# Substitutions in a nanobody directed at a Myxococcia SCP2 domain-containing protein

The target was an SCP2 domain-containing protein from Myxococcia.

Target sequence: MADSVDSIEGALDWLPKRFHSVAAADVSAVYLVELAGPGGGAFWLRIDDGRLSVGEGRTPAPDVVLRAAAPDFYGFLAGRENPDLLYMEERIVVEGSLSLALKLRVIFSASASS

Starting nanobody, numbered sequentially along the chain: QVQLQESGGGVVGPGGSLRLACAFSGRNIIIYFAAWFRQTPGEERDFVAAIYWDDGETSYGDFVEGRFTITRDNAKNTVNLQMNFLKPEDTADYYCAALIIGEGEPWAAYWGQGTQVTVSS

Predicted starting complex, target first:
Amino acid sequence: MADSVDSIEGALDWLPKRFHSVAAADVSAVYLVELAGPGGGAFWLRIDDGRLSVGEGRTPAPDVVLRAAAPDFYGFLAGRENPDLLYMEERIVVEGSLSLALKLRVIFSASASS
Amino acid sequence: QVQLQESGGGVVGPGGSLRLACAFSGRNIIIYFAAWFRQTPGEERDFVAAIYWDDGETSYGDFVEGRFTITRDNAKNTVNLQMNFLKPEDTADYYCAALIIGEGEPWAAYWGQGTQVTVSS
Repeated sequence: MADSVDSIEGALDWLPKRFHSVAAADVSAVYLVELAGPGGGAFWLRIDDGRLSVGEGRTPAPDVVLRAAAPDFYGFLAGRENPDLLYMEERIVVEGSLSLALKLRVIFSASASS
Repeated sequence: QVQLQESGGGVVGPGGSLRLACAFSGRNIIIYFAAWFRQTPGEERDFVAAIYWDDGETSYGDFVEGRFTITRDNAKNTVNLQMNFLKPEDTADYYCAALIIGEGEPWAAYWGQGTQVTVSS
């Protein structure tokens, strides 16, 4: 069921299905996501030339690191949480390029079909 | 230097109204997103309202229940919070916040110093 994410395994299954390649066309970056608490762990995203790769675990030399409690991040993926607000509330901590982090909202948004 | 200056706080009776304002200053700023938060002693900050600067899209915390309205004024670089039907539970320090980008990167979050709203009989 793609409308509920509560684990790393679920997130890795969900992200490729919701990836909007046109919104990602100008992105070339590696993201490391570190999630605390139950359902947490680490995973990475690579976006390059409108294409997405994902994997479990850490990766060396990411362009941006996102840290959050797992429920908050999964809330963002499910559309229950606004990531801009999560950042303002310090519920997502960003190391590296904030511009790249902010693009994730558009890249995985359901608001546009392509 | 980006600066956020809040005004409009004060004391009001239950059912009353207040209008908070936040002015943004600085050279060559681009406001992406502005918001109001509130905090009571001993608690985490609560989200009140937010507005995207470009298209004016808004969102509100659940406790607002249609009583507050956030607006922006692009000409004055201000964001306002109209608060109606105030309850004692709305007593808090209210903070203006924004995500702002300068001509170069990176984006940054900026916060005001807060303005106190007290609702008491």

All structures and binding outcomes described here were predicted by computation, and none was measured in an assay.

## Mutant 1: F33R

F33R probably impaired predicted binding relative to the starting design, which served as the first template (the best design so far). Phe33, in the binder's CDR1, had packed against Asp84, Leu85 and Met88 on a target helix, whereas the arginine mutant could not be placed with confidence. Despite the nearby aspartate, a charged group may have been poorly suited to this largely nonpolar patch.

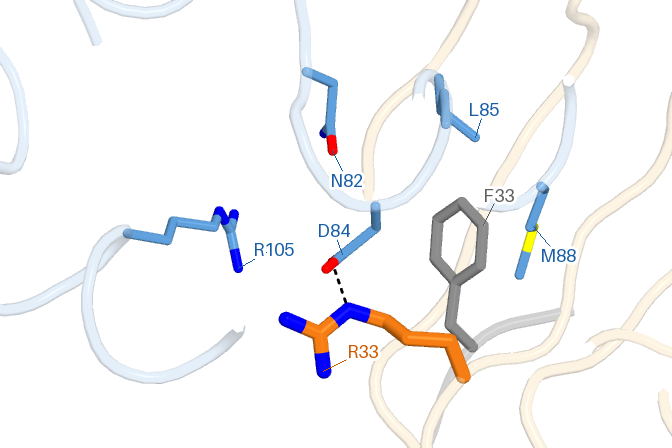
F33R beside target Asp84, Leu85 and Met88, with the old side chain in gray, the new one in orange and target residues in blue. Here and below, any dashes link polar atoms that lie close in one sampled model; the text follows the consensus of the predictions, so the two can differ.

## Mutant 2: L99I

When L99I was introduced, the predicted verdict for binding was improvement. In CDR3, the binder's Leu99 had rested on target Tyr87 and Met88, and isoleucine kept both contacts while also reaching target Leu102. The two side chains are equal in size, so branching closer to the backbone presumably gave a better fit between the target's helices. This mutant became the template.

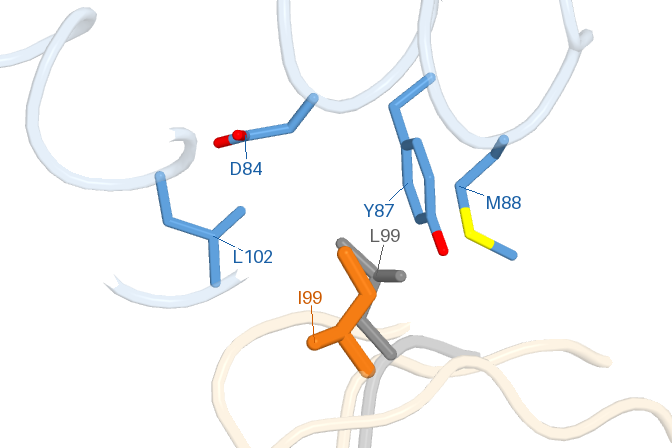
L99I with target Asp84, Tyr87, Met88 and Leu102.

## Mutant 3: I99L and G102A

There was reason to expect that I99L with G102A weakened binding. Restoring leucine cost the contact with target Leu102, while binder position 102, also in CDR3, made no persistent contact as either glycine or alanine. The binder's Tyr32 gained a hydrogen bond to target Arg105, apparently without making up the loss. The reversal of the previous substitution was the likelier cause, and the template was retained.

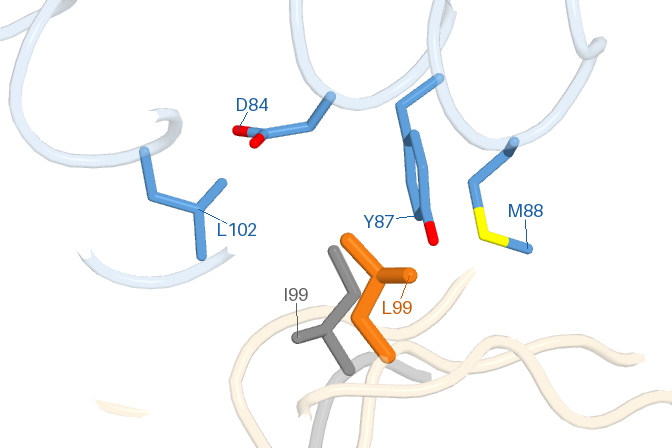
I99L with target Asp84, Tyr87, Met88 and Leu102.

## Mutant 4: A109S

A109S seemed to leave predicted affinity essentially intact. Serine at this CDR3 position lay against target Tyr87 and Met88, just as alanine had. The added hydroxyl appeared to be tolerated but formed no hydrogen bond to the target, and the substitution was not kept.

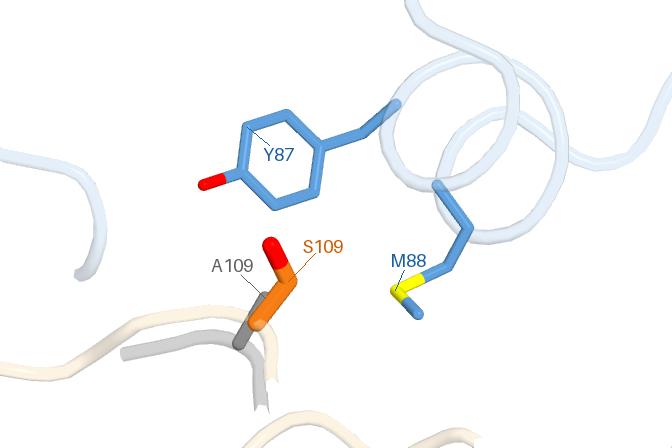
A109S with target Tyr87 and Met88.

## Mutant 5: I101G

With I101G in place, modelled binding was stronger than for the template. Neither isoleucine nor glycine at this CDR3 position touched the target consistently, so the contacts did not explain the gain. Glycine may have let the loop adopt a more favorable backbone conformation. The substitution was carried forward.

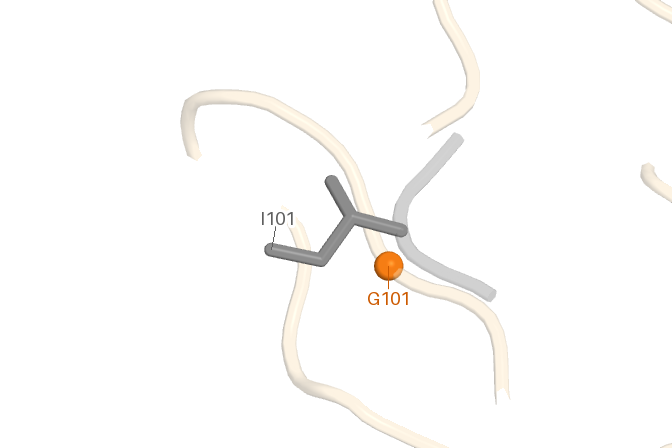
I101G, with no target residue near enough to be drawn.

## Mutant 6: Y52N

For this binder, Y52N was predicted to hinder binding. Tyr52 in CDR2 had hydrogen-bonded to target Asn82, Asp84 and Arg105 and packed against the latter two. Asparagine only grazed these residues, and the binder's Tyr32 also lost its hydrogen bond to target Asp84, although binder Ile99 now packed against that aspartate. Polarity alone was evidently insufficient, perhaps because the short amide lacked the reach and flat surface of tyrosine. The template was unchanged.

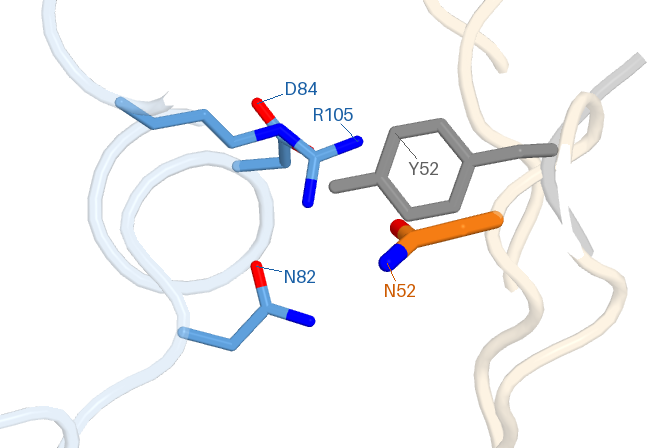
Y52N with target Asn82, Asp84 and Arg105.

## Mutant 7: Y32F and I99S

Y32F with I99S was predicted to impair binding severely. In the template, Tyr32 of CDR1 hydrogen-bonded to target Asp84 and packed against it and Leu102, while binder Ile99 covered target Tyr87, Met88 and Leu102. The mutant gave no reliable complex and was discarded. It lacked both a bonding hydroxyl and a hydrophobic anchor, and the two losses could not be separated.

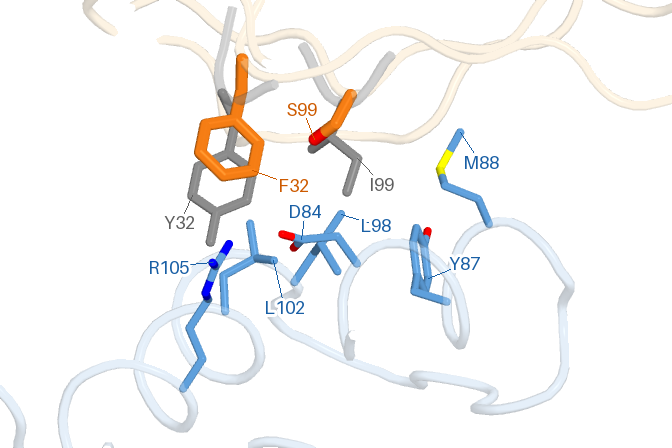
Y32F and I99S with target Asp84, Tyr87, Met88 and Leu102.

## Mutant 8: A97V

On introducing A97V, the computed verdict for binding was impairment. The binder's Ala97, at the base of CDR3, had scarcely reached target Met88, and valine packed against it. However, binder Trp111 lost its own contact with that methionine, and binder Ala109 lost target Tyr87. The extra bulk may have displaced neighbors in an already filled space, and alanine was retained.

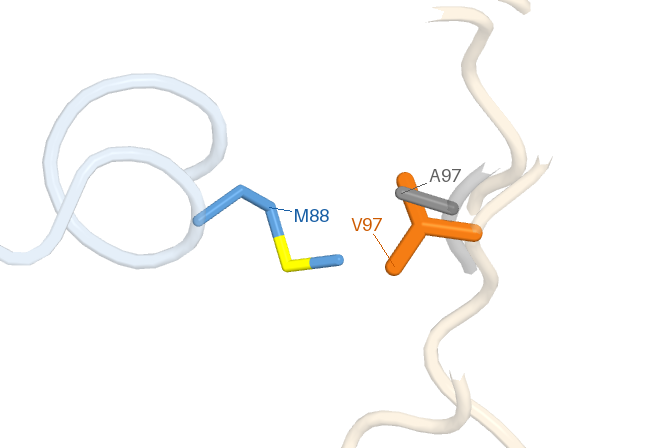
A97V with target Met88.

## Mutant 9: F33Y

There was reason to expect that F33Y made binding much weaker. The binder's Phe33 had sat against target Asp84, Leu85 and Met88, and adding a single hydroxyl left no trustworthy binding orientation. As with arginine, this suggested a site intolerant of longer side chains with polar tips. The substitution was rejected.

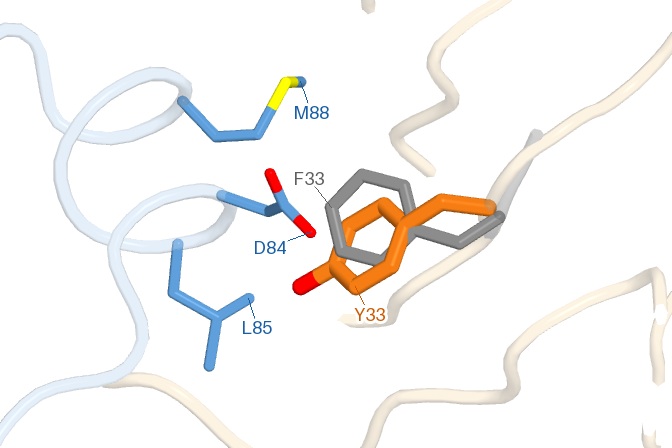
F33Y laid onto the template's pose, with target Asp84, Leu85 and Met88.

## Mutant 10: F33Y, Y52W and W107D

Together, F33Y, Y52W and W107D seemed to diminish predicted affinity greatly, and the mutant could not be positioned reliably. Tryptophan lacked the hydroxyl that binder Tyr52 offered to the target's polar cluster. Aspartate introduced a charge where Trp107 of CDR3 had packed against target Leu98 and Ser99. Because F33Y alone had been similarly damaging, little could be inferred about the other two, and none was kept.

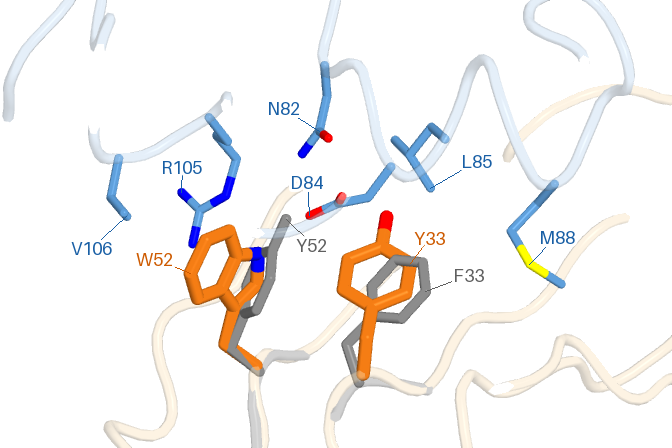
Y52W and F33Y laid onto the template's pose, with target Asn82, Asp84, Leu85, Met88 and Arg105.

## Mutant 11: G102A

With G102A alone, modelled binding was about the same as for the template. Binder position 102 again made no lasting contact with either side chain, which supported attributing the decline in mutant 3 to I99L. Glycine was retained.

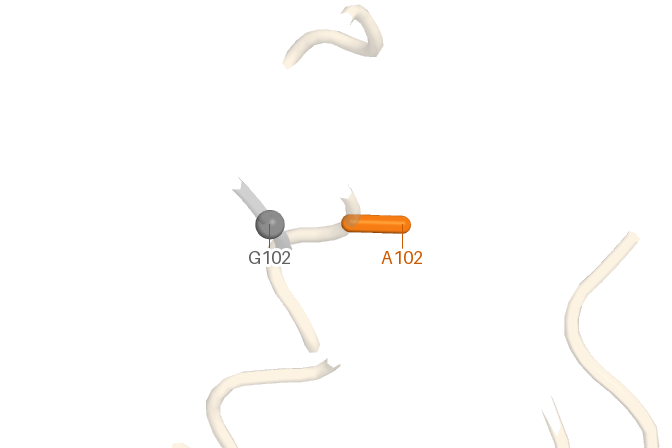
G102A, with no target residue within drawing range.

## Mutant 12: F33L, E57T and W107Y

For this binder, F33L, E57T and W107Y together were predicted to help binding. Binder Leu33 kept target Asp84 and Met88 but no longer touched Leu85. In CDR2, threonine gave up the marginal contact of Glu57 with target Arg105. Binder Tyr107 kept target Leu98 and exchanged Ser99 for Leu102. Meanwhile, target Met88 gained binder Ala35 as a partner and lost Ala109.

Smaller side chains at 33 and 107 may have let the surfaces settle together differently, but no single substitution could be credited. All three entered the template.

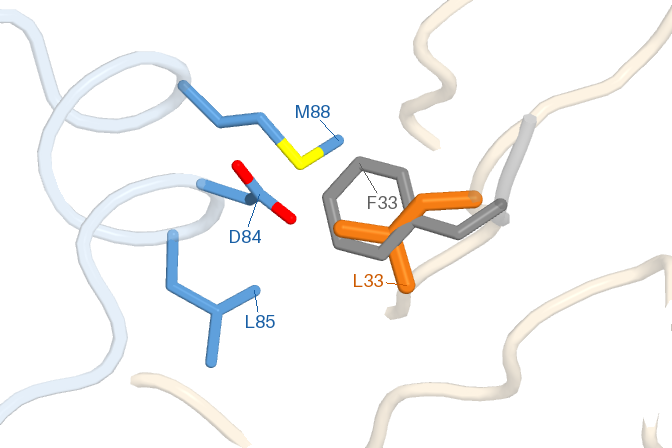
F33L with target Asp84, Leu85 and Met88.

## Mutant 13: Y107F and A109I

Y107F with A109I was predicted to improve binding. Binder Phe107 kept target Leu102 while releasing Leu98, and binder Ile109 packed against both Tyr87 and Met88 of the target, where alanine had by then reached only Tyr87. Both substitutions increased hydrophobicity, which plausibly suited this nonpolar face, although their shares were not resolved. The pair was carried forward.

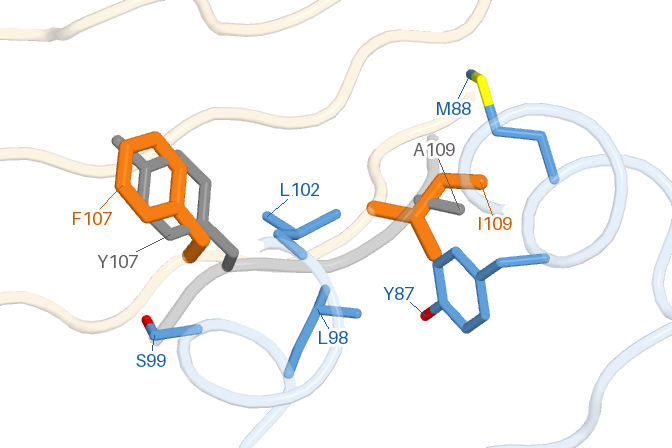
Y107F and A109I with target Tyr87, Met88, Leu98 and Leu102.

## Mutant 14: Y32R and L33M

When Y32R and L33M were introduced, the predicted verdict was a large impairment. Binder Arg32 preserved the tyrosine's packing on target Asp84 and Leu102, formed a salt bridge with the former and hydrogen-bonded to the backbone of the latter. It also brought a positive charge close to target Arg105. Binder Met33 touched target Asp84 as well as Met88, the only remaining partner of Leu33, and binder Ile99 also gained Asp84.

Repulsion and the cost of burying a charge may have outweighed these new contacts, though an effect of methionine could not be excluded. The template was retained.

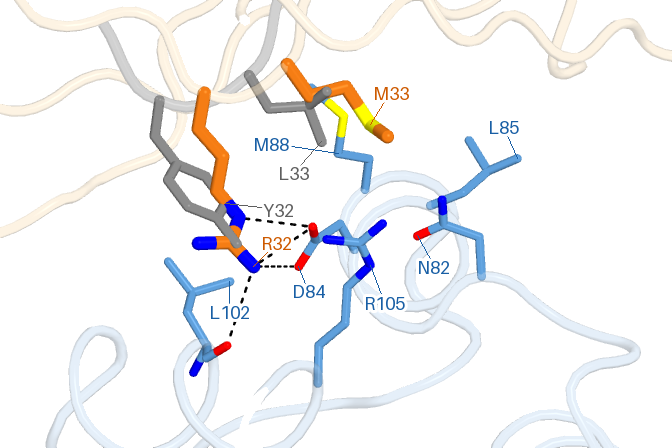
Y32R and L33M with target Asp84, Met88, Leu102 and Arg105.

## Mutant 15: I99F and F107A

There was reason to expect far weaker binding from I99F with F107A, and no dependable complex emerged. Binder Ile99 had fitted against target Tyr87, Met88 and Leu102, where a rigid ring may have been too large. Alanine also removed the ring with which binder Phe107 had covered target Leu102. Either could have been responsible, and neither was kept.

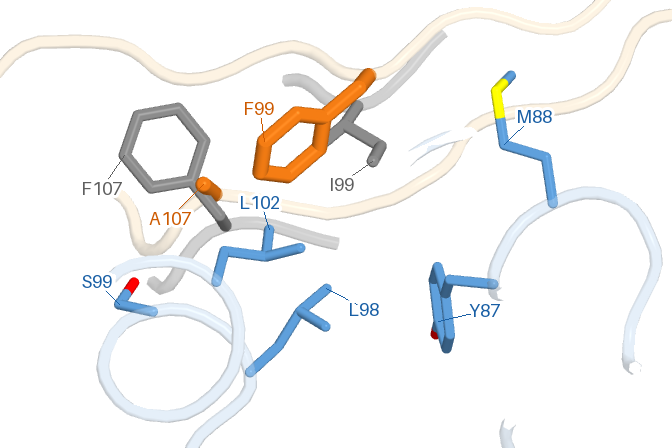
I99F and F107A with target Tyr87, Met88 and Leu102.

## Mutant 16: Y32Q, S59N and I109G

Y32Q, S59N and I109G together seemed to reduce computed affinity sharply. Binder Gln32 lost the tyrosine's hydrogen bond and only brushed target Asp84 and Leu102, while binder Gly109 gave up firm packing on target Tyr87 and Met88. In CDR2, Ser59 had grazed target Leu85, and asparagine added only a faint contact with Asn82. The nanobody shifted on the target, and its Ala35 lost target Met88. Loosening two anchors at once was a plausible cause, and the mutant was set aside.

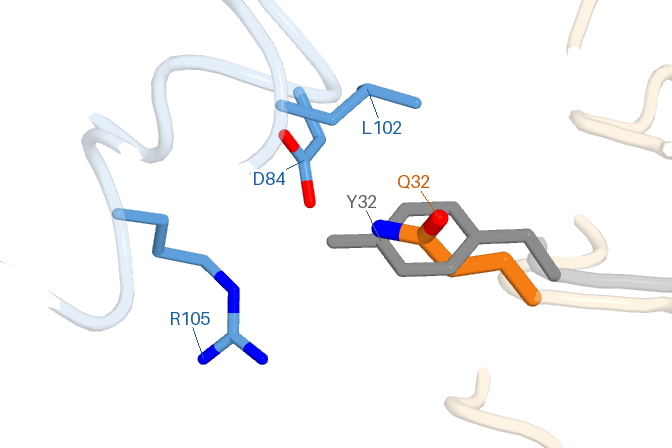
Y32Q with target Asp84, Leu102 and Arg105.

## Mutant 17: Y52E, A97I and F107S

With Y52E, A97I and F107S in place, modelled binding was far weaker than for the template, and the orientation was uncertain. Glutamate replaced the hydrogen-bonding binder Tyr52 with a negative charge that might attract target Arg105 but repel Asp84. Isoleucine added bulk beside target Met88, where valine had already been unfavorable, and serine removed the ring resting on target Leu102. Their individual effects were unresolved, and all were discarded.

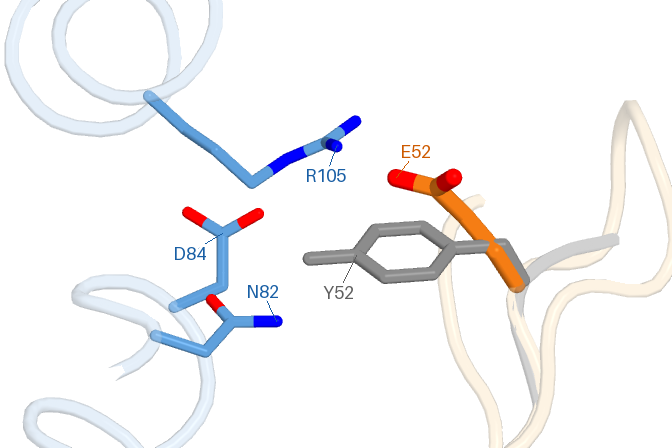
Y52E laid onto the template's pose, with target Asn82, Asp84 and Arg105.

## The final design

The best design overall was mutant 13, which differed from the start by F33L, E57T, L99I, I101G, W107F and A109I. It was predicted to bind far better than the starting nanobody, with a confidently modelled interface.

Final sequence: QVQLQESGGGVVGPGGSLRLACAFSGRNIIIYLAAWFRQTPGEERDFVAAIYWDDGTTSYGDFVEGRFTITRDNAKNTVNLQMNFLKPEDTADYYCAAIIGGEGEPFAIYWGQGTQVTVSS

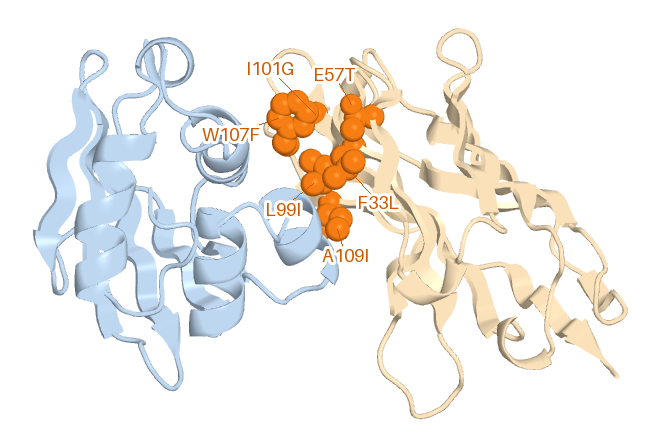
The final complex, with the target in pale blue, the binder in pale orange and side chains that differ from the start as orange spheres.

## What the target required of a binder

The predictions favored close hydrophobic packing around target Tyr87, Met88 and Leu102. On the binder, isoleucine was preferred to leucine at 99, and the best combination included Leu33, Phe107 and Ile109, each introduced alongside other substitutions. Binder Ala35 and the framework residues Phe37 and Phe47, none of which was varied, completed the packing against target Met88, Glu89 and Leu85. Away from the contacts, glycine was favored at binder position 101.

At the polar cluster of target Asn82, Asp84 and Arg105, the models favored tyrosines, which combine a packing surface with a hydrogen-bonding group. Binder Tyr52 engaged all three residues and outperformed asparagine. Binder Tyr32 bonded to Asp84, and every mutant lacking it fared much worse, although it was never replaced alone.

The predictions argued against arginine or tyrosine at binder position 33 and against added bulk at 97. With less certainty, they also disfavored a positive charge at 32, a ring or a small polar residue at 99, and the removal of large nonpolar side chains at 107 and 109. Additional contacts did not guarantee better predicted binding when they came with displaced neighbors or adjacent like charges.